Interviewer: The target is a YCII-related domain-containing protein from Gammaproteobacteria: MKYMLLIYNNPEQQPAYGTPEFETMMAGFFAANEKMKSDGVLVDGESLKEPQTATSVRIKAGKTETMDGPFAETREYLGGYYVVDVPDEESAIKYAEMIPSATFGTIEVRAMMDYNPAG

The starting binder is a nanobody, numbered sequentially along its chain: QVQLQESGGGLVQAGGSLRLSCAASGSLSSFYYAGWYRQAPGKEREFVAGINRDGDTSYADSVKGRFTISRDNDTVYLQMNSLKPEDTAVYYCAASQNENPPFMFLNAYWGQGTQVTVSS

A model of the two together, with the target as the first chain:
């Protein structure tokens, strides 16, 4: 079953560049990536640029509206995701716990729709 | 598709110097962060030195004053002076296009490593 691990970061809590905490965080991401790959569960993953570069779009009364910045103003911003193929949600949560952003922000674990269920 | 290739490793006497290079198949000017990590037999991979696009550097305490990281458009370098037997390890280059530090290695590129051996 595929799960998306949505990675949210709180910029106020992220370790500063050049500190031991920053280097620990970088090593933790490396370890998480290697574990998911070696276990054969990593389907996809990407990082996003900073939320200030975002543009929000909607259509209202047939007209496109655009707004600078992310749609939601929150303390935690979406920074990236993984897609993992694992047996159950408990397994997905174990991988989410390995991602350093679980400490400095939040990992949202959500099952993906299965449009082609195997019999 | 980007691949990193380390070079410049080898055997050197204690007190000697080596210069490692990391070349990308694409231009490193598109990478925000590049760094060197090392792994000795039976140990976890550890951070050695890093450099960002702005030229800010960071170093592990064990190498400060002896190692210098630098970069140009296509290559990252690690100048290693006053080498000690404890510096013996496989050295890996890593790079990330992501400017957001918590996610720099979400999909980072890693090289295959180059062996550095320091004899007493």
């Amino acid at each position: 079953m595929k799960y998306m691990l949505l990675i949210y970061n709180n910029p106020e809590q992220q370790p500063a560049y050049g500190t031991p905490e920053f280097e620990t965080m970088m090593a933790g991401f490396f370890a998480a990536n290697e574990k998911m790959k070696s276990d054969g569960v990593l389907v996809d993953g990407e990082s996003l640029k900073e939320p200030q570069t975002a543009t929000s779009v909607r259509i209202k009364a047939g007209k496109t509206e655009t707004m600078d910045g992310p749609f939601a103003e929150t303390r935690e911003y979406l920074g990236g995701y993984y897609v993992v193929d694992v047996p159950d949600e408990e397994s997905a949560i174990k991988y989410a716990e390995m991602i350093p952003s679980a400490t400095f922000g939040t990992i949202e674990v959500r099952a993906m729709m299965d449009y082609n269920p195997a019999g | 598709q980007v691949q990193l290739q380390e070079s410049g490793g080898g055997l050197v006497q204690a007190g000697g110097s080596l210069r490692l290079s990391c070349a990308a198949s694409g231009s490193l000017s598109s990478f925000y962060y590049a760094g060197w990590y090392r792994q000795a037999p039976g140990k976890e991979r550890e951070f050695v030195a890093g450099i960002n696009r702005d030229g800010d550097t960071s170093y592990a305490d064990s190498v400060k004053g002896r190692f210098t990281i630098s970069r140009d458009n296509d290559t990252v370098y690690l100048q290693m002076n006053s080498l000690k037997p404890e510096d013996t390890a496989v050295y890996y280059c890593a790079a990330s296009q992501n400017e957001n530090p918590p996610f720099m290695f979400l999909n980072a590129y890693w090289g295959q490593g180059t062996q550095v051996t320091v004899s007493s």

Where does it sit?

Designer: Its CDR3 loop lies against target helix residues, including M26 and F29, and strand residues, including I7, S47 and Y82. These structures are computed, so every binding effect is a prediction, not a measurement.

Interviewer: Binder N100 grazes target N9 and Q14, P102 touches both plus M25 and F29, and N107 hydrogen-bonds to G45's backbone. Should N100→D + P102→D + N107→L be avoided?

Designer: Yes, predicted binding drops, and no reliable pose emerges. Burying new charges or losing asparagine's hydrogen bond may be costly.

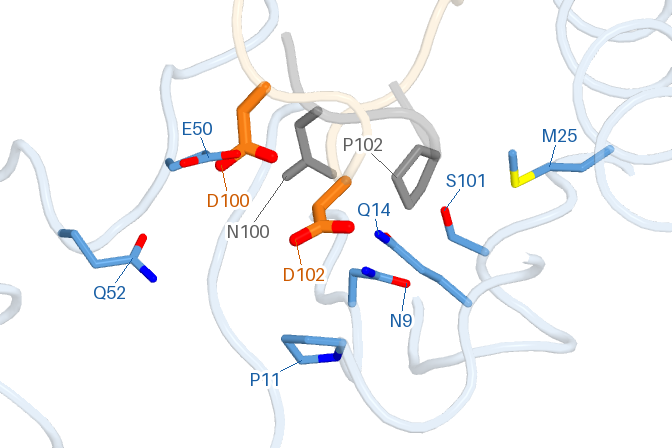
P102→D and N100→D overlaid on the earlier pose near target N9, Q14 and M25, with old side chains gray, new ones orange and target residues blue. Each close-up shows one of several predicted models, with close polar atoms joined by dashes; the description keeps to bonds found in a majority of the models.

Interviewer: Binder Y33 touches target Y17 and M26, and F103 touches I7, F29 and S47. Does Y33→A + P102→I + F103→R strengthen or weaken binding?

Designer: It's predicted to weaken it, leaving the pose uncertain. Arginine probably suits those partly hydrophobic surroundings poorly.

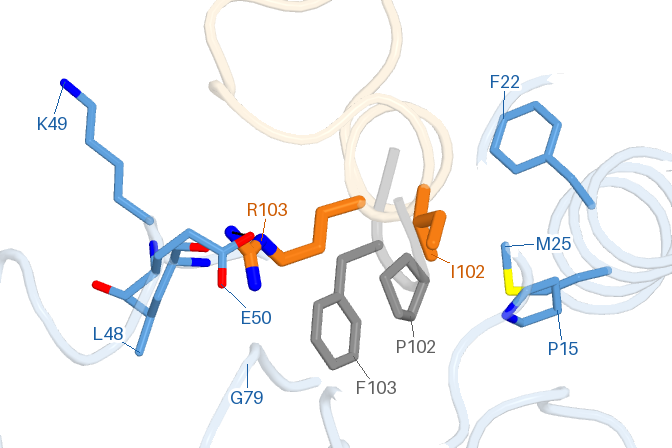
F103→R and P102→I near target F22, M25 and G79.

Interviewer: Binder S58 hydrogen-bonds to target E23, and L106 rests against E46, S47 and Y82. With S58→Y + P102→F + L106→M, would binding get stronger?

Designer: No, predicted binding stays about the same, so we keep the starting design. Methionine additionally reaches target I7, G80 and Y81, but tyrosine loses the E23 bond. Gains and losses may cancel.

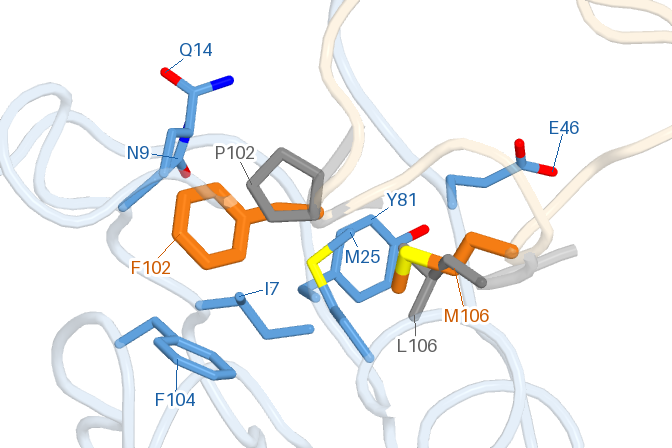
L106→M and P102→F near target I7, M25 and Y81.

Interviewer: Binder F105 lies against target M26. Should P102→D + F103→W + F105→I be avoided?

Designer: Yes, modelled binding falls. Without a dependable pose, I can't separate added charge from altered packing.

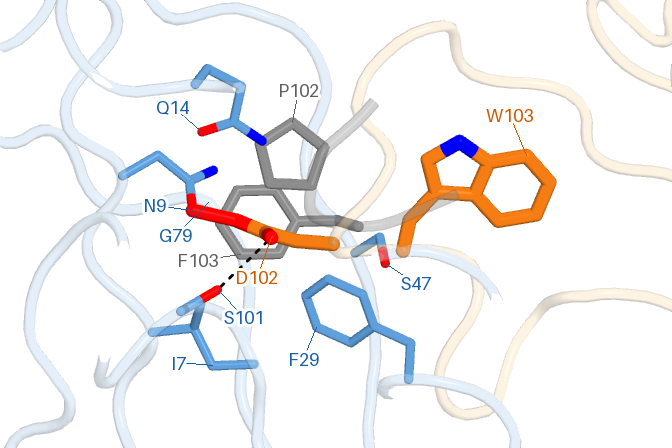
F103→W and P102→D near target I7, N9 and F29.

Interviewer: Binder P101 touches target F22. Which way does P101→V + F103→P + L106→N move binding?

Designer: Toward weaker predicted binding, with no settled pose. Removing two large hydrophobic side chains plausibly undermines packing against the strands.

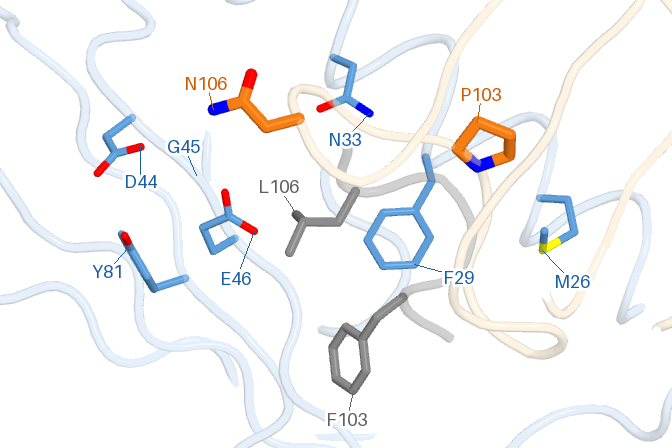
F103→P and L106→N overlaid on the earlier pose near target F29, E46 and Y81.

Interviewer: Would S58→I + F103→G + L106→P, changing the E23 contact and that strand packing, bind more strongly?

Designer: No, it's expected to bind more weakly, and its placement is unclear. Glycine and proline may leave space unfilled or distort the loop.

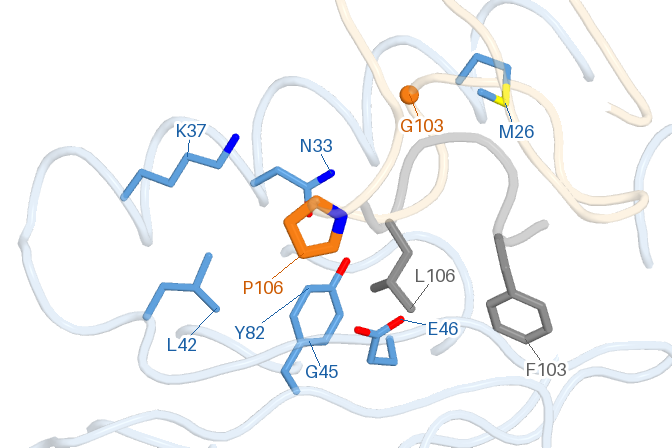
L106→P and F103→G near target G45, E46 and Y82.

Interviewer: Binder G50 brushes target Y17, and N98 hydrogen-bonds to S47. Should G50→A + N98→K + F103→K be avoided?

Designer: Yes, computed binding drops, without a convincing pose. Lysine is probably a poor substitute for F103's ring.

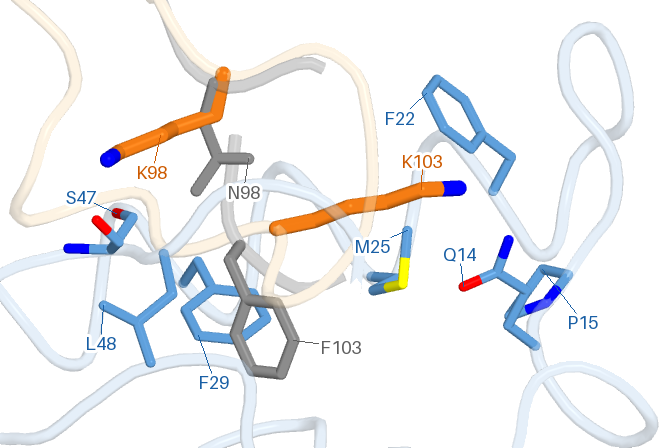
F103→K and N98→K overlaid on the earlier pose near target F29 and S47.

Interviewer: Binder M104 leans on target M26. Does N98→M + M104→W + L106→N strengthen or weaken binding?

Designer: It's predicted to weaken it. The pose is unresolved, so contacts can't explain why.

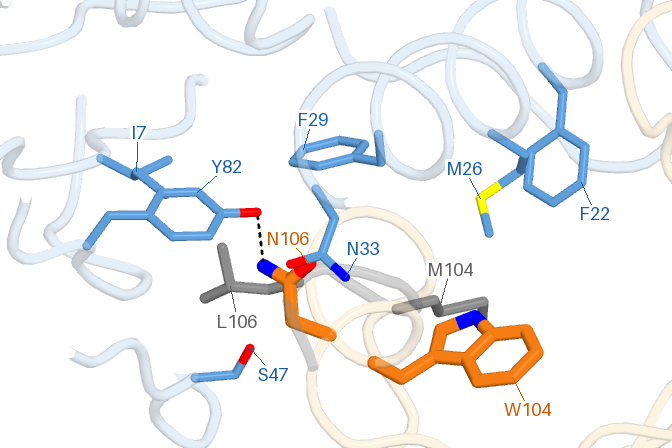
L106→N and M104→W near target M26, F29 and Y82.

Interviewer: With S58→V + L106→T, at the contacts with target E23 and Y82, would binding improve?

Designer: No, modelled binding weakens, with no trustworthy pose. Valine lacks serine's hydroxyl and threonine lacks leucine's reach; either could matter.

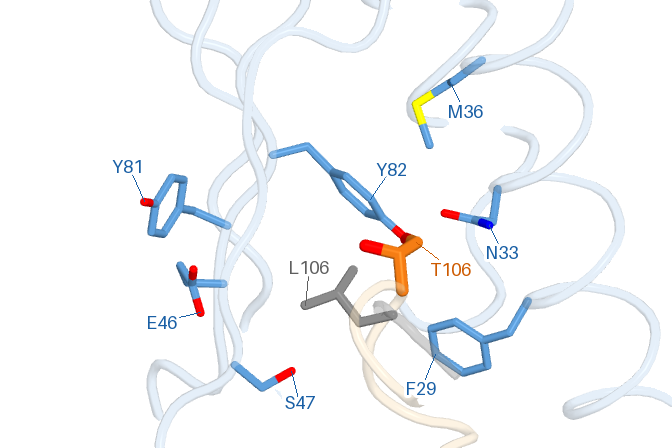
L106→T near target E46, S47 and Y82.

Interviewer: Binder I51 only skims target Y17. Should I51→F + P102→L + L106→H be avoided?

Designer: Yes, predicted binding declines and placement is uncertain. Histidine, like asparagine and threonine, may be too polar for position 106.

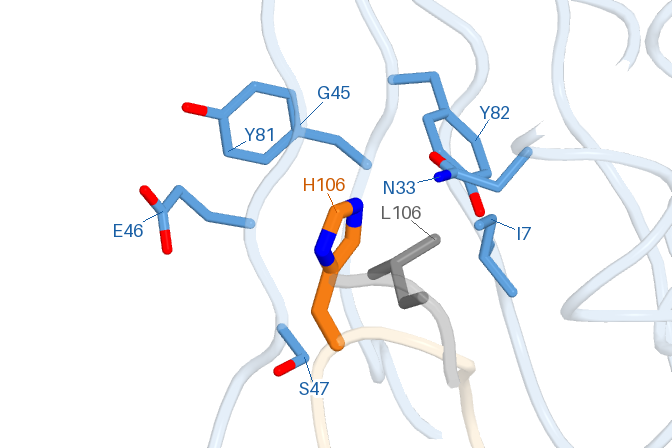
L106→H near target E46, S47 and Y82.

Interviewer: Binder Y33, P102 and N107 still contact target M26, F29 and G45, respectively. Does Y33→F + P102→A + N107→H strengthen or weaken binding?

Designer: It's predicted to strengthen it greatly, making this the best design so far. The pose shifts: A102 touches target F29 and its backbone hydrogen-bonds to Y82. H107 keeps the G45 bond, F33 has no consistent contact, and binder Y37 gains target F30. Unlike proline, alanine has a backbone NH to donate, which may help, though no swap is isolated.

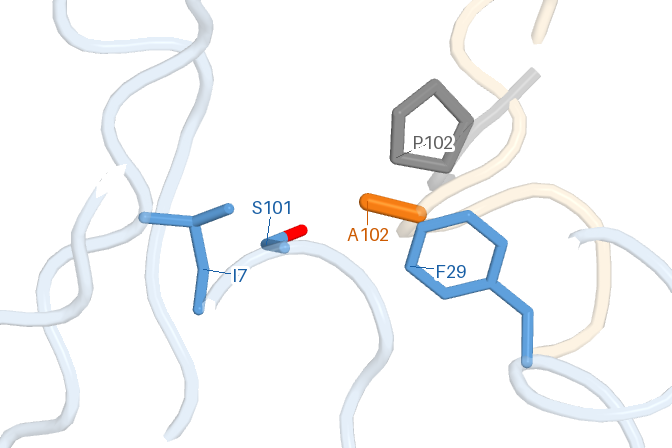
P102→A near target I7, F29 and S101, with the old binder overlaid on the new pose.

Interviewer: In that design, binder N98 only grazes target S47, while M104 touches M26. Would adding N98→D + M104→I make binding stronger?

Designer: Yes, predicted binding improves, and both swaps carry forward. D98 hydrogen-bonds to target S47, I104 keeps M26, and binder N100 gains a bond to N9. Aspartate may accept serine's hydrogen bond better, while branched isoleucine may steady the loop.

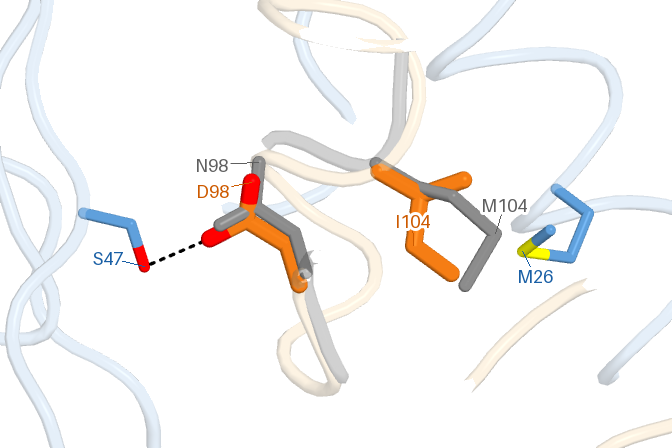
M104→I and N98→D near target M26 and S47.

Interviewer: Now binder D56 touches target Y17, D98 bonds to S47, and P101 meets M25 and F29. Should D56→F + D98→T + P101→W be avoided?

Designer: Yes, computed binding drops sharply. Threonine keeps the S47 bond and tryptophan touches more of the helix, but binder F105 loses its backbone hydrogen bond to target K37. Extra bulk may displace the loop.

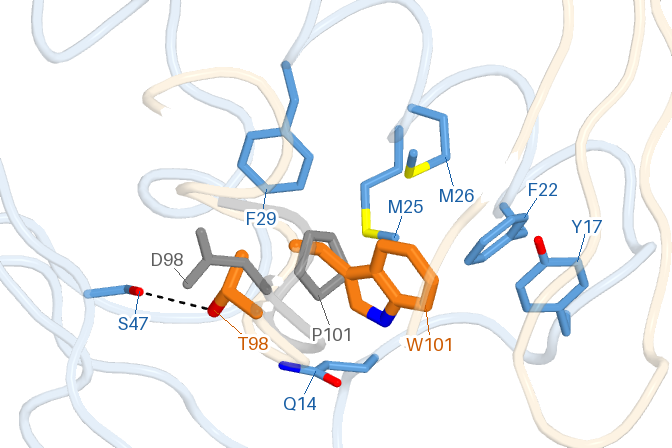
P101→W and D98→T near target F22, M25, F29 and S47.

Interviewer: Binder N52 touches target Y17, and F103 now nestles among I7, E46, S47 and G79 through Y82. Does N52→F + F103→E strengthen or weaken binding?

Designer: It's predicted to weaken it greatly, leaving no reliable pose. Glutamate would probably bury a negative charge near target E46.

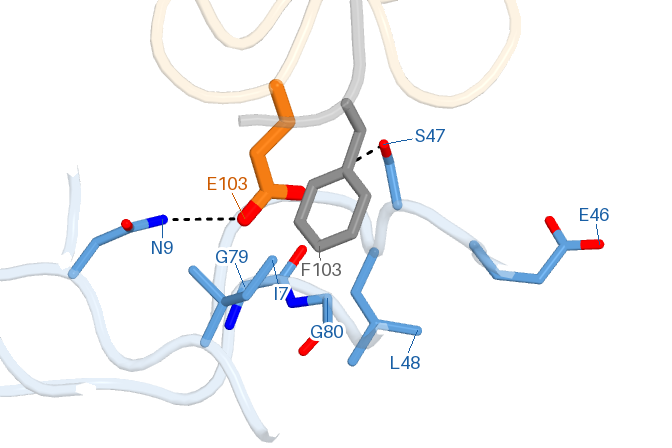
F103→E near target I7, E46 and G80.

Interviewer: Binder T57 brushes target Y17 and G18. With N52→R + T57→L + P101→Q, would binding get stronger?

Designer: No, modelled binding weakens. Leucine's backbone bonds to target Y17 and glutamine adds F22 and M26, while binder N100 trades its N9 bond for one to G79. Losing proline's rigidity may outweigh the gains.

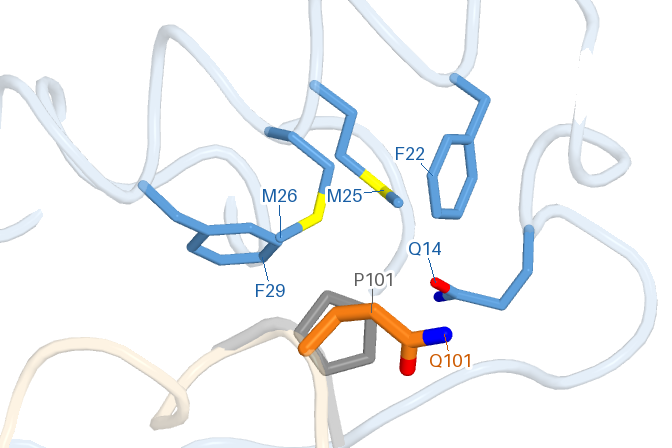
P101→Q near target F22, M25, M26 and F29.

Interviewer: Binder G50 hardly reaches target Y17, while F103 sits against the strands. Should G50→L + F103→L be avoided?

Designer: Yes, predicted binding falls steeply. L50 reaches target F22, but L103 loses E46, G79 and Y81, and the K37 bond disappears. Leucine may not replace the flat ring, or bulk at 50 may shift the binder.

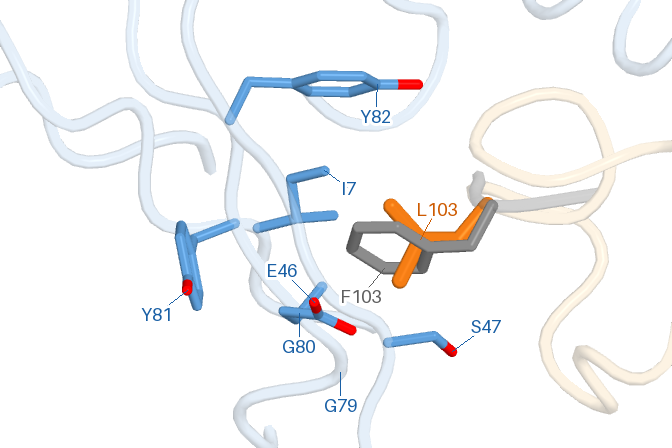
F103→L near target I7, S47, G80 and Y82.

Interviewer: Binder P101 rests on target M25 and F29, and I104 on M26. Does P101→L + I104→M strengthen or weaken binding?

Designer: It's expected to weaken it. Leucine covers more helix, but methionine makes no stable contact and the K37 bond goes. Both swaps may loosen the loop.

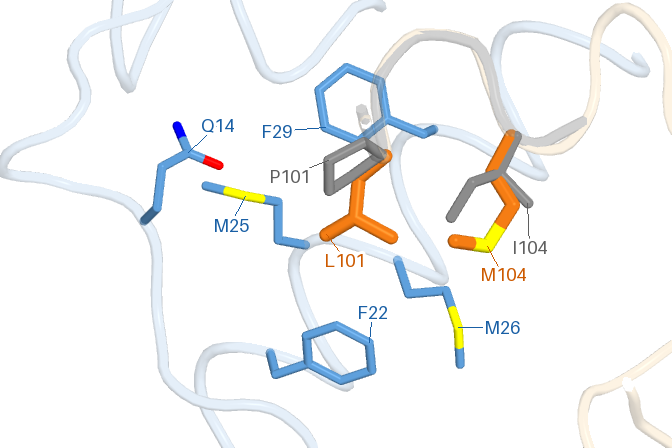
P101→L and I104→M near target M25, M26 and F29.

Interviewer: In the best design so far, binder F33 also touches target M26. Would F33→Y + P101→F + I104→M bind more strongly?

Designer: No, predicted binding weakens. F101 adds helix contacts, but Y33 and M104 largely lose target M26, and the K37 bond again disappears. Loop shape may matter more than added contact.

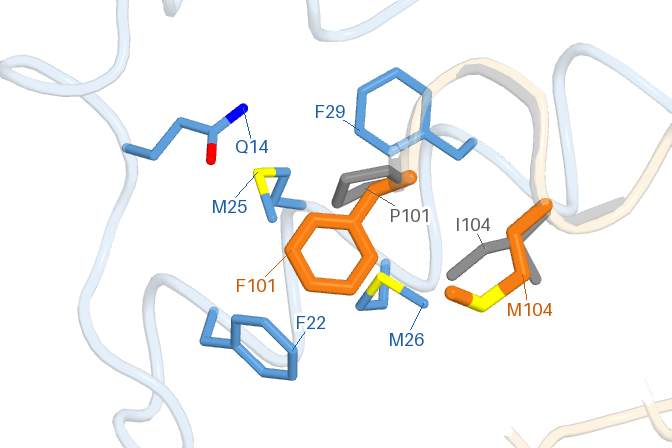
P101→F and I104→M near target F22, M26 and F29.

Interviewer: Which design comes out best overall?

Designer: The one carrying Y33→F + N98→D + P102→A + M104→I + N107→H, predicted to bind far better than the start: QVQLQESGGGLVQAGGSLRLSCAASGSLSSFYFAGWYRQAPGKEREFVAGINRDGDTSYADSVKGRFTISRDNDTVYLQMNSLKPEDTAVYYCAASQDENPAFIFLHAYWGQGTQVTVSS

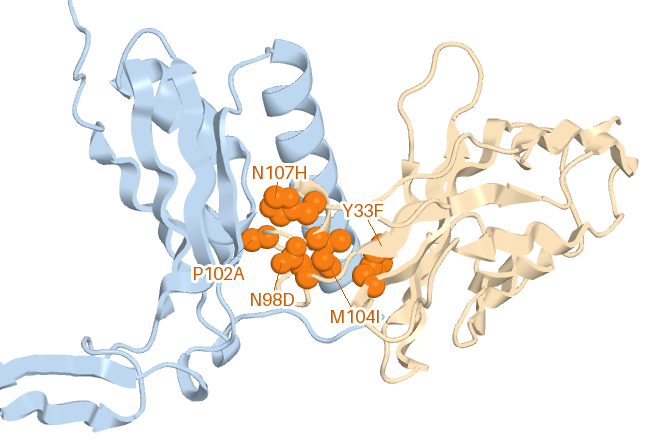
The whole final complex, with the target pale blue, the binder pale orange and side chains differing from the start as orange spheres.

Interviewer: What does this target want from a binder?

Designer: The predictions favor a hydrophobic CDR3 core: phenylalanine at 103 and leucine, or perhaps methionine, at 106 against the strands, with proline at 101, alanine at 102, isoleucine at 104 and phenylalanine at 105 along the helix. Around it, binder D98, N100 and H107 hydrogen-bond to target S47, N9 and G45. Framework Y37, R45 and W110 cover target F30, while CDR2 meets Y17 and E23.

Because the swaps come in groups, individual preferences are inferences. Still, the predictions disfavor replacing F103 or P101, putting aspartate at 102, or placing a polar residue or proline at 106.